The target is a YcfA family protein from Thermotogaceae: MSYLPIVDPKTMEKVLLKLGFQRVRQKGSHVFYRHSNGKYTTIPFHAKETCPSHLIRKIIREAGISVEEFKKVLENL

The starting design is a minibinder of 90 residues: NLYEELNAEVEEGEDFEPMIPEEQLALTRLSLRYASTEEQRRIARQIYRDYRRALARGEDTELYADALMSLFVRIERGVMAAFEELERQQ

In silico complex, binder last:
Amino acid sequence: MSYLPIVDPKTMEKVLLKLGFQRVRQKGSHVFYRHSNGKYTTIPFHAKETCPSHLIRKIIREAGISVEEFKKVLENL
Amino acid sequence: NLYEELNAEVEEGEDFEPMIPEEQLALTRLSLRYASTEEQRRIARQIYRDYRRALARGEDTELYADALMSLFVRIERGVMAAFEELERQQ
């Protein structure tokens, strides 16, 4: 069991885009994403803030990936 | 009115396409999953009913997509606050 990498919202979006998610809609600082496999998630964008760990866990759960898969995607950005 | 209140203080997004019915439903389900109050759940359901009626009539549905996004922003803020409170109770 390894640690959860902490990333900012821009990096989290790069992960989602690499996985095949697309931006659907934006309202204020929040962006809603869709994947063709039927997964959906959101990212709250706040300038230069990192995402808290519970938010990262929520996003990757909604994206349907494990922490290990998340780490692999990060290594290959 | 409900829709004026929901949209009053959330800025519009740019460069996106209209939401399709599957996307409206998915965000409705997320809103219901994370809502912290019955009022938020009632509003999410009301937006979806109004959306479905407009869709069936061939009417513009953007009002309901915008309202749902605004509601979800408020719900997500509540989730963050609740998690912060749990951390303080250690």
């Amino acid at each position: 069991m390894s640690y959860l990498p902490i990333v900012d919202p821009k990096t989290m979006e790069k992960v989602l885009l690499k996985l095949g998610f697309q931006r659907v809609r934006q309202k204020g600082s929040h962006v809603f994403y869709r994947h063709s496999n039927g997964k959906y998630t959101t990212i709250p964008f706040h300038a230069k803030e990192t995402c808290p760990s519970h938010l990262i866990r929520k996003i990757i759960r909604e994206a349907g990936i494990s922490v290990e898969e998340f780490k692999k995607v990060l290594e290959n950005l | 009115n409900l829709y004026e209140e929901l949209n009053a203080e959330v800025e519009e997004g740019e460069d996106f396409e209209p939401m399709i019915p599957e996307e409206q439903l998915a965000l409705t389900r997320l809103s219901l999953r994370y809502a912290s109050t019955e009022e938020q759940r009632r509003i999410a359901r009301q937006i979806y009913r109004d959306y479905r009626r407009a869709l069936a009539r061939g009417e513009d549905t953007e009002l309901y997509a915008d309202a749902l996004m605004s509601l979800f922003v408020r719900i997500e803020r509540g989730v963050m606050a609740a998690f912060e409170e749990l951390e303080r109770q250690q």

The site spans the target's strands and the helices beside them. Arg25, Lys27 and Arg34 offer positive charges, while Phe32 and Tyr40 offer aromatic surfaces, and His54, Lys58 and Glu62 line the helical side. The binder meets them mainly with a long loop and its second and fourth helices. All structures and binding effects described here are computed rather than measured, and every mutation is in the binder.

## Variant 1: positions 22 and 27

Glu22 to Trp with Leu27 to Met, both in helix 2, ranks lower than the starting design. Glu22 only grazes target Tyr40, whereas the indole rests against target Arg34 and Gly38. Met27 keeps leucine's contact with target Phe32 and adds Tyr40. The binder's loop gains contacts, but Glu23 and Met69 lose target Val24 and Gln26 respectively. This mixed exchange does not clearly explain the decline.

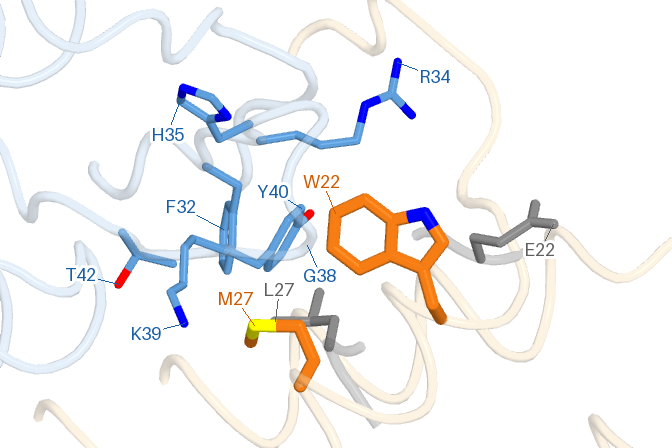
Glu22 to Trp and Leu27 to Met, with old side chains in gray, new ones in orange, and target residues including Phe32, Arg34 and Tyr40 in blue. Throughout, dashed lines are the polar contacts of just the one model drawn; the description keeps to bonds found in a majority of the models.

## Variant 2: positions 10 and 11

Val10 to Glu with Glu11 to Gln is predicted to be very harmful. In the starting loop, Val10 lies against target Lys27, and Glu11 makes a backbone hydrogen bond with target Gly28. The variant cannot be placed reliably on the target, so its contacts are unknown. Losing valine's nonpolar cover for the lysine is one possible cause.

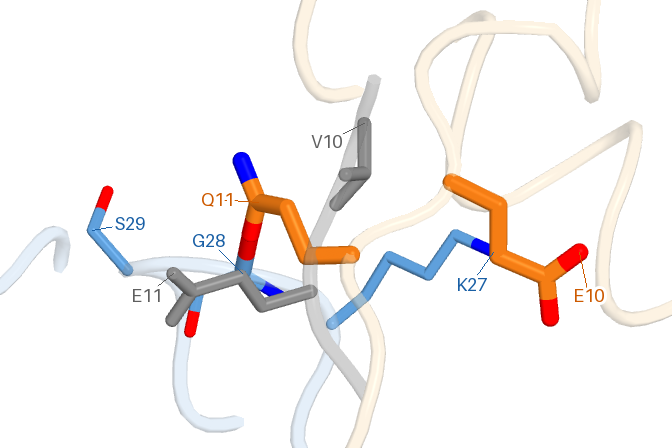
Val10 to Glu and Glu11 to Gln, beside target Lys27, Gly28 and Ser29.

## Variant 3: positions 13 and 24

With Gly13 to Glu and Gln24 to Met, the modelled interaction gets stronger, and this becomes the running best. Glu13 gives the loop a side chain that rests on target Gln26, which glycine hardly reaches. Position 24, in helix 2, has no stable target contact before or after. Binder Met80 gains target Leu55, while Asn7, Val10 and Glu11 lose their contacts at target Lys27 and Gly28. Neither mutation can be credited alone.

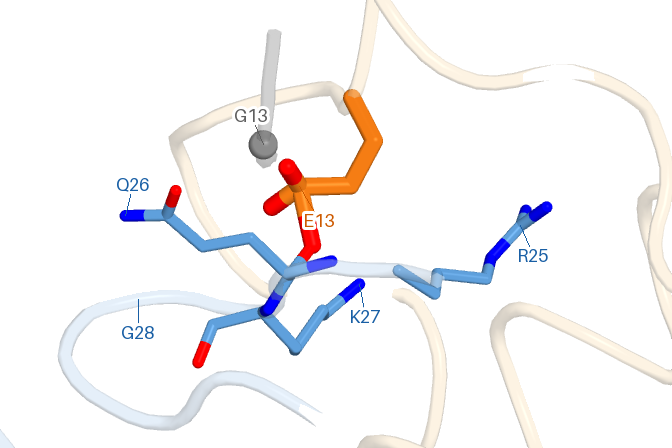
Gly13 to Glu, alongside target Arg25, Gln26, Lys27 and Gly28.

## Variant 4: positions 62 and 83

Glu62 to Leu with Phe83 to Leu, both in helix 4, is far inferior by the score. Binder Glu62 forms a salt bridge with target Arg25, which leucine cannot replace. Leu83 still meets target His54, but without an aromatic ring. Either loss could matter, and new packing by binder Leu27 and Leu30 apparently fails to compensate.

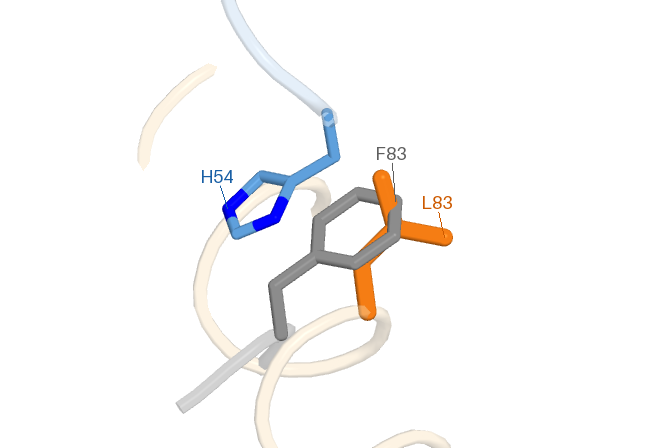
Phe83 to Leu, next to target His54.

## Variant 5: positions 26 and 83

Ala26 to Ser with Phe83 to Leu ranks far lower than the running best. Beforehand, Ala26 in helix 2 sits against target Tyr40 and Phe83 against target His54; afterward, no dependable arrangement emerges. A hydroxyl may suit the tyrosine ring poorly. The recurrence of Leu83 also casts suspicion on that mutation, without isolating it.

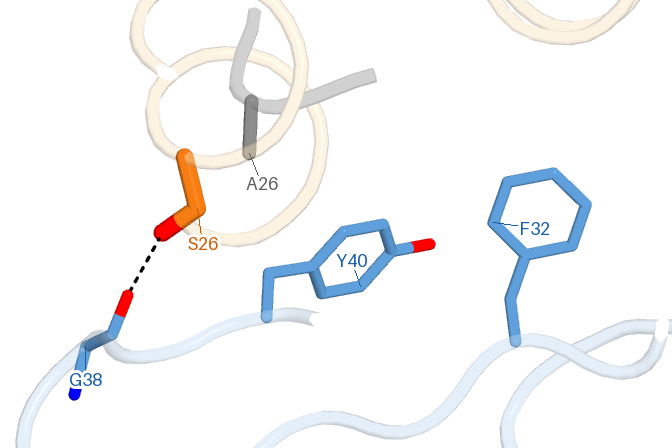
Ala26 to Ser, near target Phe32, Gly38 and Tyr40.

## Variant 6: positions 13 and 73

Glu13 to Gly and Val73 to Ile make the modelled interaction much weaker. Glycine gives up the packing against target Gln26. In helix 4, isoleucine keeps valine's contacts with target Lys27 and His30 and also reaches Phe32. Its extra bulk may fit awkwardly, but the contacts do not account for so large a drop.

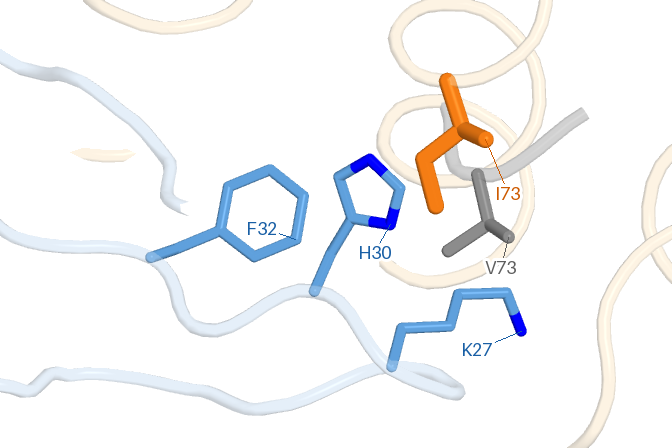
Val73 to Ile, among target Lys27, His30 and Phe32.

## Variant 7: positions 72 and 73

Phe72 to Asn with Val73 to Asn is predicted to be strongly harmful. The ring of Phe72 covers target Thr42, which the shorter amide scarcely reaches. Asn73 retains target His30 and trades packing against Lys27 for a hydrogen bond to its backbone. This part of helix 4 probably needs nonpolar surface, since burying an amide costs it favorable interactions with water.

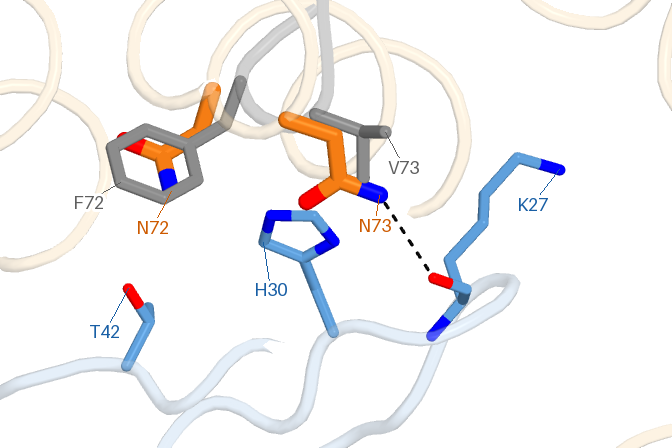
Phe72 to Asn and Val73 to Asn, with target Lys27, His30 and Thr42.

## Variant 8: positions 16 and 23

Phe16 to Glu with Glu23 to Ala ranks much lower. In the loop, Phe16 lies along the target strand from Arg23 to Gln26, whereas glutamate finds no lasting contact. Ala23 keeps target Tyr40 but loses Val24 and the salt bridge to Arg34. The variant thus removes both a broad aromatic contact and a charge pair, and either could explain the result.

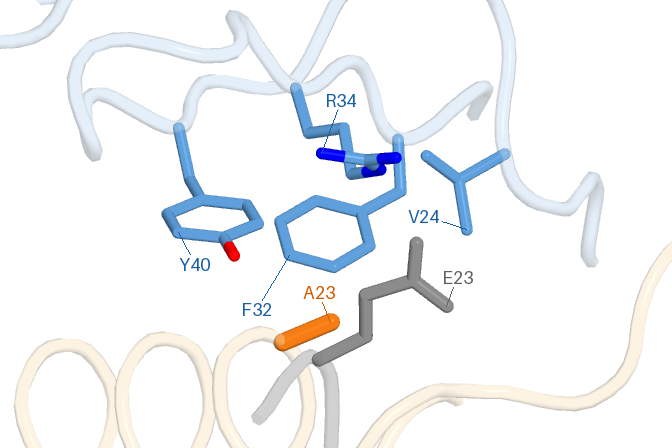
Glu23 to Ala, facing target Val24, Phe32, Arg34 and Tyr40.

## Variant 9: positions 13 and 23

Glu13 to Ala with Glu23 to Asp is superior by the score, and both mutations carry forward. Ala13 largely lets go of target Gln26. Asp23 preserves glutamate's packing and its salt bridge to target Arg34, and adds hydrogen bonds with target Tyr40, including one involving the backbone. The shorter acid plausibly holds its charge in a better position, although alanine may contribute too.

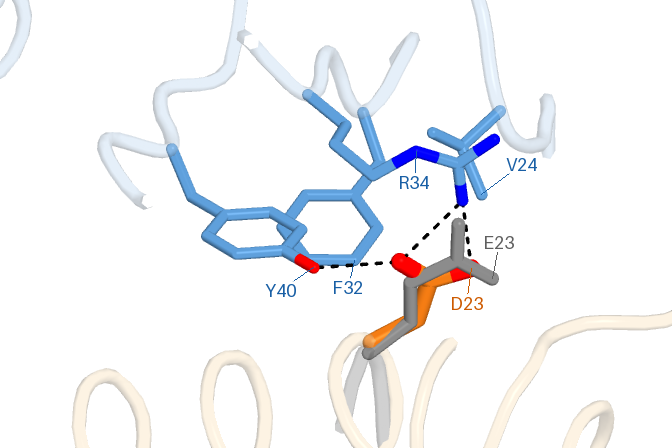
Glu23 to Asp, with target Val24, Phe32, Arg34 and Tyr40.

## Variant 10: positions 23 and 34

After Asp23 to Met and Tyr34 to Arg, the modelled interaction gets far weaker. The complex is too uncertain for new contacts to be assigned. Methionine cannot reproduce aspartate's salt bridge to target Arg34. Binder Tyr34, further along helix 2, leans on target Lys58 and hydrogen-bonds to target Glu62; an arginine there might be repelled by the lysine.

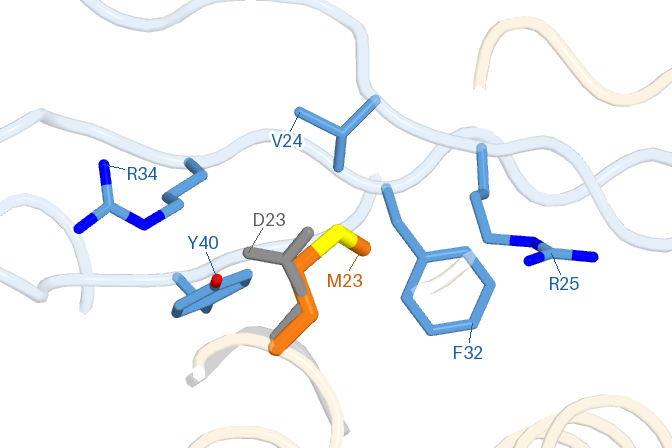
Asp23 to Met, near target Val24, Arg25, Arg34 and Tyr40.

## Variant 11: positions 20 and 23

Ile20 to Thr with Asp23 to Ser is markedly inferior by the score. Again the binder has no reliable placement. Loop residue Ile20 only brushes target Arg34, while Asp23 pairs with that arginine and bonds to target Tyr40. Loss of the acid is therefore the likelier cause, as serine offers hydrogen bonding but no charge.

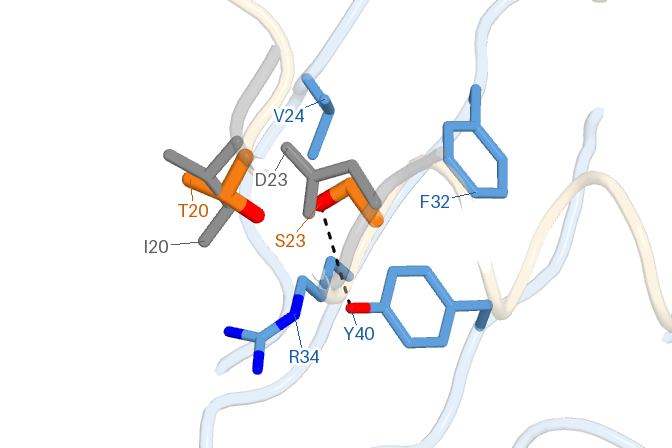
Ile20 to Thr and Asp23 to Ser, beside target Val24, Phe32, Arg34 and Tyr40.

## Variant 12: positions 13 and 15

Ala13 to Gly with Asp15 to Asn is predicted to be helpful and becomes the running best. Position 13 stays at the fringe of the interface. Unlike aspartate, which has no steady partner, Asn15 lies against target Arg25 and hydrogen-bonds to it. Binder Glu11 and Glu14 gain backbone hydrogen bonds with target Gly28 and Gln26 respectively, and Glu12 gains a salt bridge to target Lys27. Together, the flexible glycine and neutral amide may help this acidic loop settle along the strand.

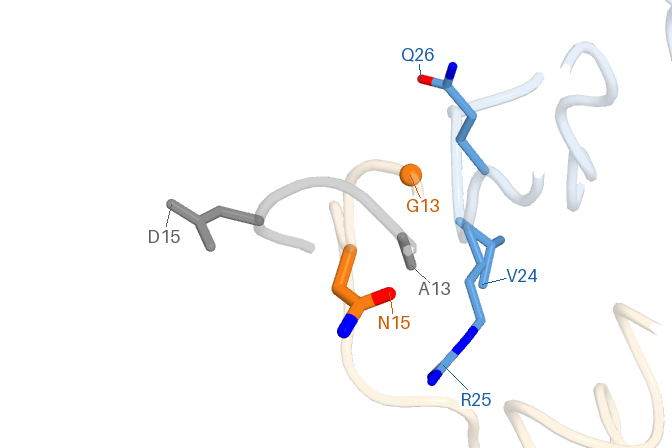
Ala13 to Gly and Asp15 to Asn, along target Val24, Arg25 and Gln26.

## Variant 13: positions 23 and 66

Asp23 to Pro with Asp66 to Asn ranks far lower. Proline still touches target Tyr40 but loses the hydrogen bonds to it and the salt bridge to target Arg34. In helix 4, Asn66 gives up the salt bridge to target Arg25. Removing these charge pairs probably outweighs binder Glu76's new links to target Thr42 and Lys58.

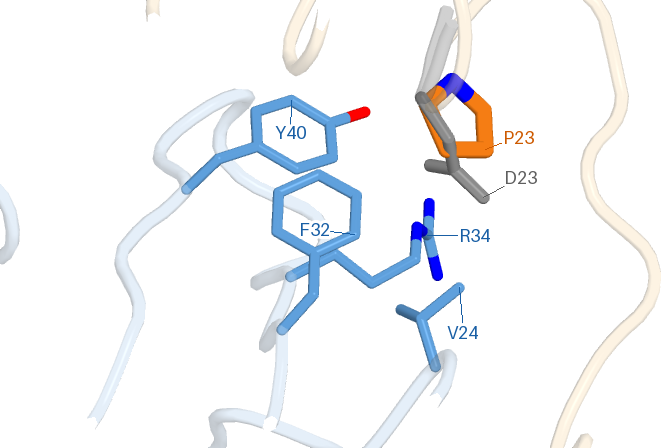
Asp23 to Pro, opposite target Val24, Phe32, Arg34 and Tyr40.

## Variant 14: positions 16 and 33

Phe16 to Leu and Arg33 to Glu weaken the modelled interaction. Glu33, in helix 2, replaces a like-charge encounter with a salt bridge to target Arg61, which should be favorable. Leu16, however, keeps only target Arg23, losing the packing against Val24 and Arg25 and the backbone bond to Val24. Neighboring loop residues also lose contacts, suggesting that the phenyl ring helps seat the whole segment.

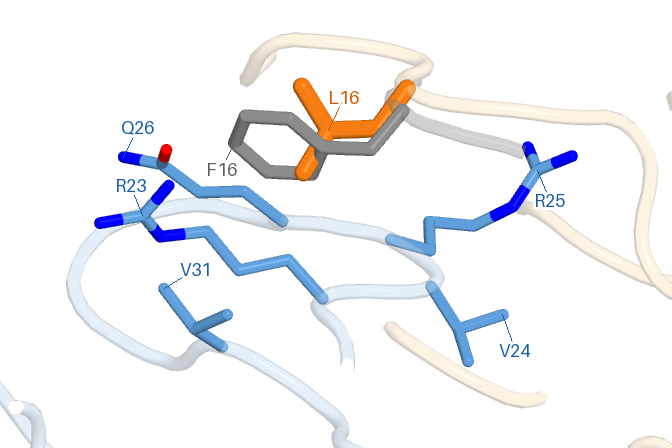
Phe16 to Leu, by target Arg23, Val24, Arg25 and Gln26.

## Variant 15: positions 30 and 79

Leu30 to Met with Val79 to Leu ranks higher, giving a new running best. In helix 2, Leu30 merely skims target Phe32 and Glu62, whereas methionine settles against Thr41. In helix 4, Leu79 reaches target Lys58 where valine has no stable contact. Binder Glu76 also gains target Thr42, Pro44 and Lys58, though Met19 and Met80 each lose some packing. The longer side chains seem to fill unused space.

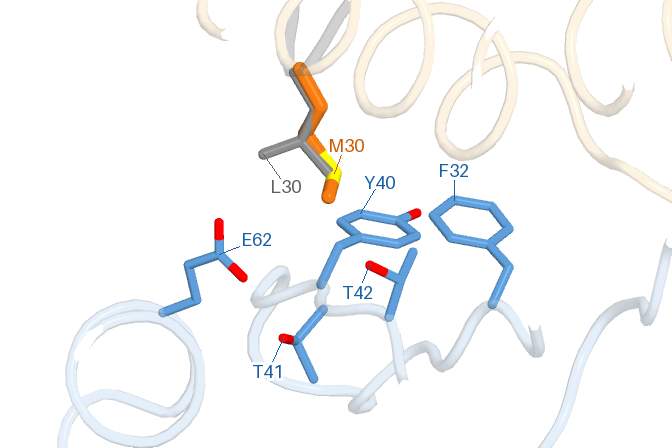
Leu30 to Met, with target Phe32, Tyr40, Thr41, Thr42 and Glu62.

## Variant 16: positions 7 and 20

Asn7 to Ala with Ile20 to Thr is predicted to be harmless but brings no clear gain, so the running best stands. In helix 1, Ala7 turns a glancing contact with target Lys27 into a backbone hydrogen bond, while binder Ser70 loses its bond to that lysine. Thr20 relinquishes most of isoleucine's packing against target Arg34. Its tolerance here further implicates Ser23 in variant 11.

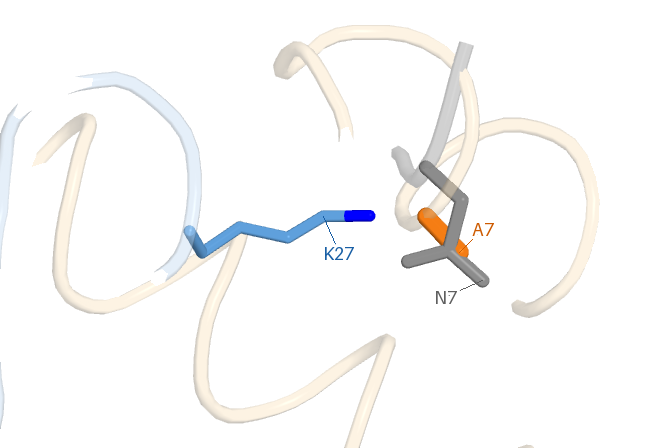
Asn7 to Ala, beside target Lys27.

## Variant 17: positions 22 and 76

Glu22 to Gln with Glu76 to Met ranks about level with the running best and is not kept. Position 22 remains marginal to target Tyr40. Met76 lies against target His30 and Lys58, but lacks glutamate's hydrogen bonds to His30 and Thr42, its salt bridge to Lys58 and its contact with Pro44. Nonpolar packing may roughly substitute for polar bonding here.

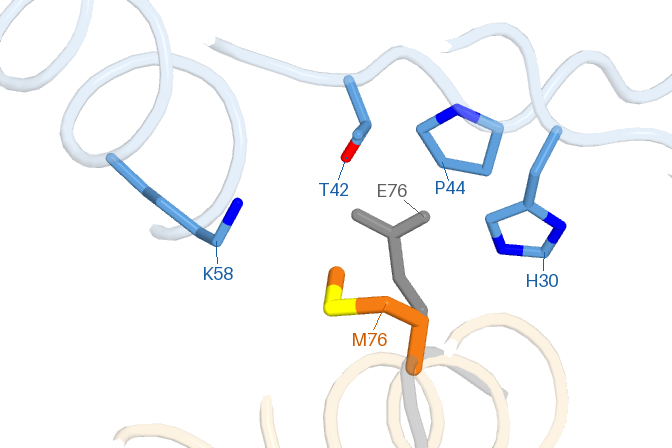
Glu76 to Met, among target His30, Thr42, Pro44 and Lys58.

## The final design

Variant 15 is the best overall and ranks far higher than the start: NLYEELNAEVEEGENFEPMIPEDMLALTRMSLRYASTEEQRRIARQIYRDYRRALARGEDTELYADALMSLFVRIERGLMAAFEELERQQ

It carries Asp15 to Asn, Glu23 to Asp, Gln24 to Met, Leu30 to Met and Val79 to Leu, with position 13 back at glycine. Its interface is predicted with confidence.

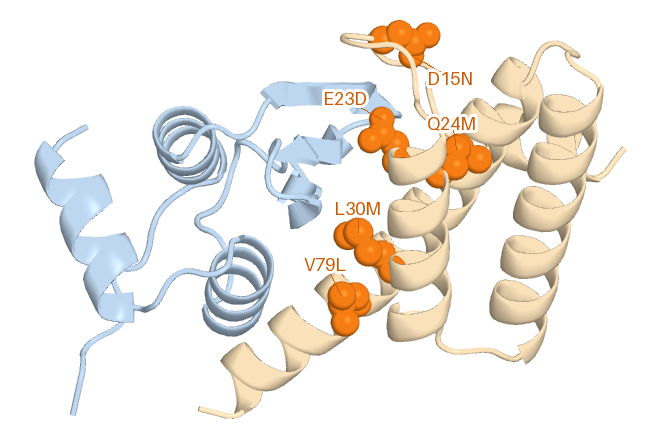
The final complex, with the target in pale blue, the binder in pale orange and side chains that differ from the start as orange spheres.

## What the target wants

The predictions favor acids facing the target's arginines: binder Asp23 at target Arg34 and Tyr40, and binder Glu62 and Asp66 at target Arg25. They also favor a loop that pairs its backbone with target Val24, Gln26 and Gly28, supported by an aromatic ring at binder position 16. Charge matching alone is insufficient, since neutral Asn15 engages target Arg25 where aspartate does so only inconsistently.

Along the binder's helices, the preferred packing comes from small Ala26 and Val73, longer Met30 and Leu79, and aromatic Tyr34, Phe72 and Phe83. Positions 7, 20 and 76 appear more tolerant.

Because the mutations come in pairs, each preference is an inference. The most consistent warning is against losing the acid at position 23, as every such variant ranks far lower. The predictions also discourage neutralizing positions 62 and 66, replacing the interface's aromatic rings, and putting polar side chains at positions 10, 26, 72 and 73.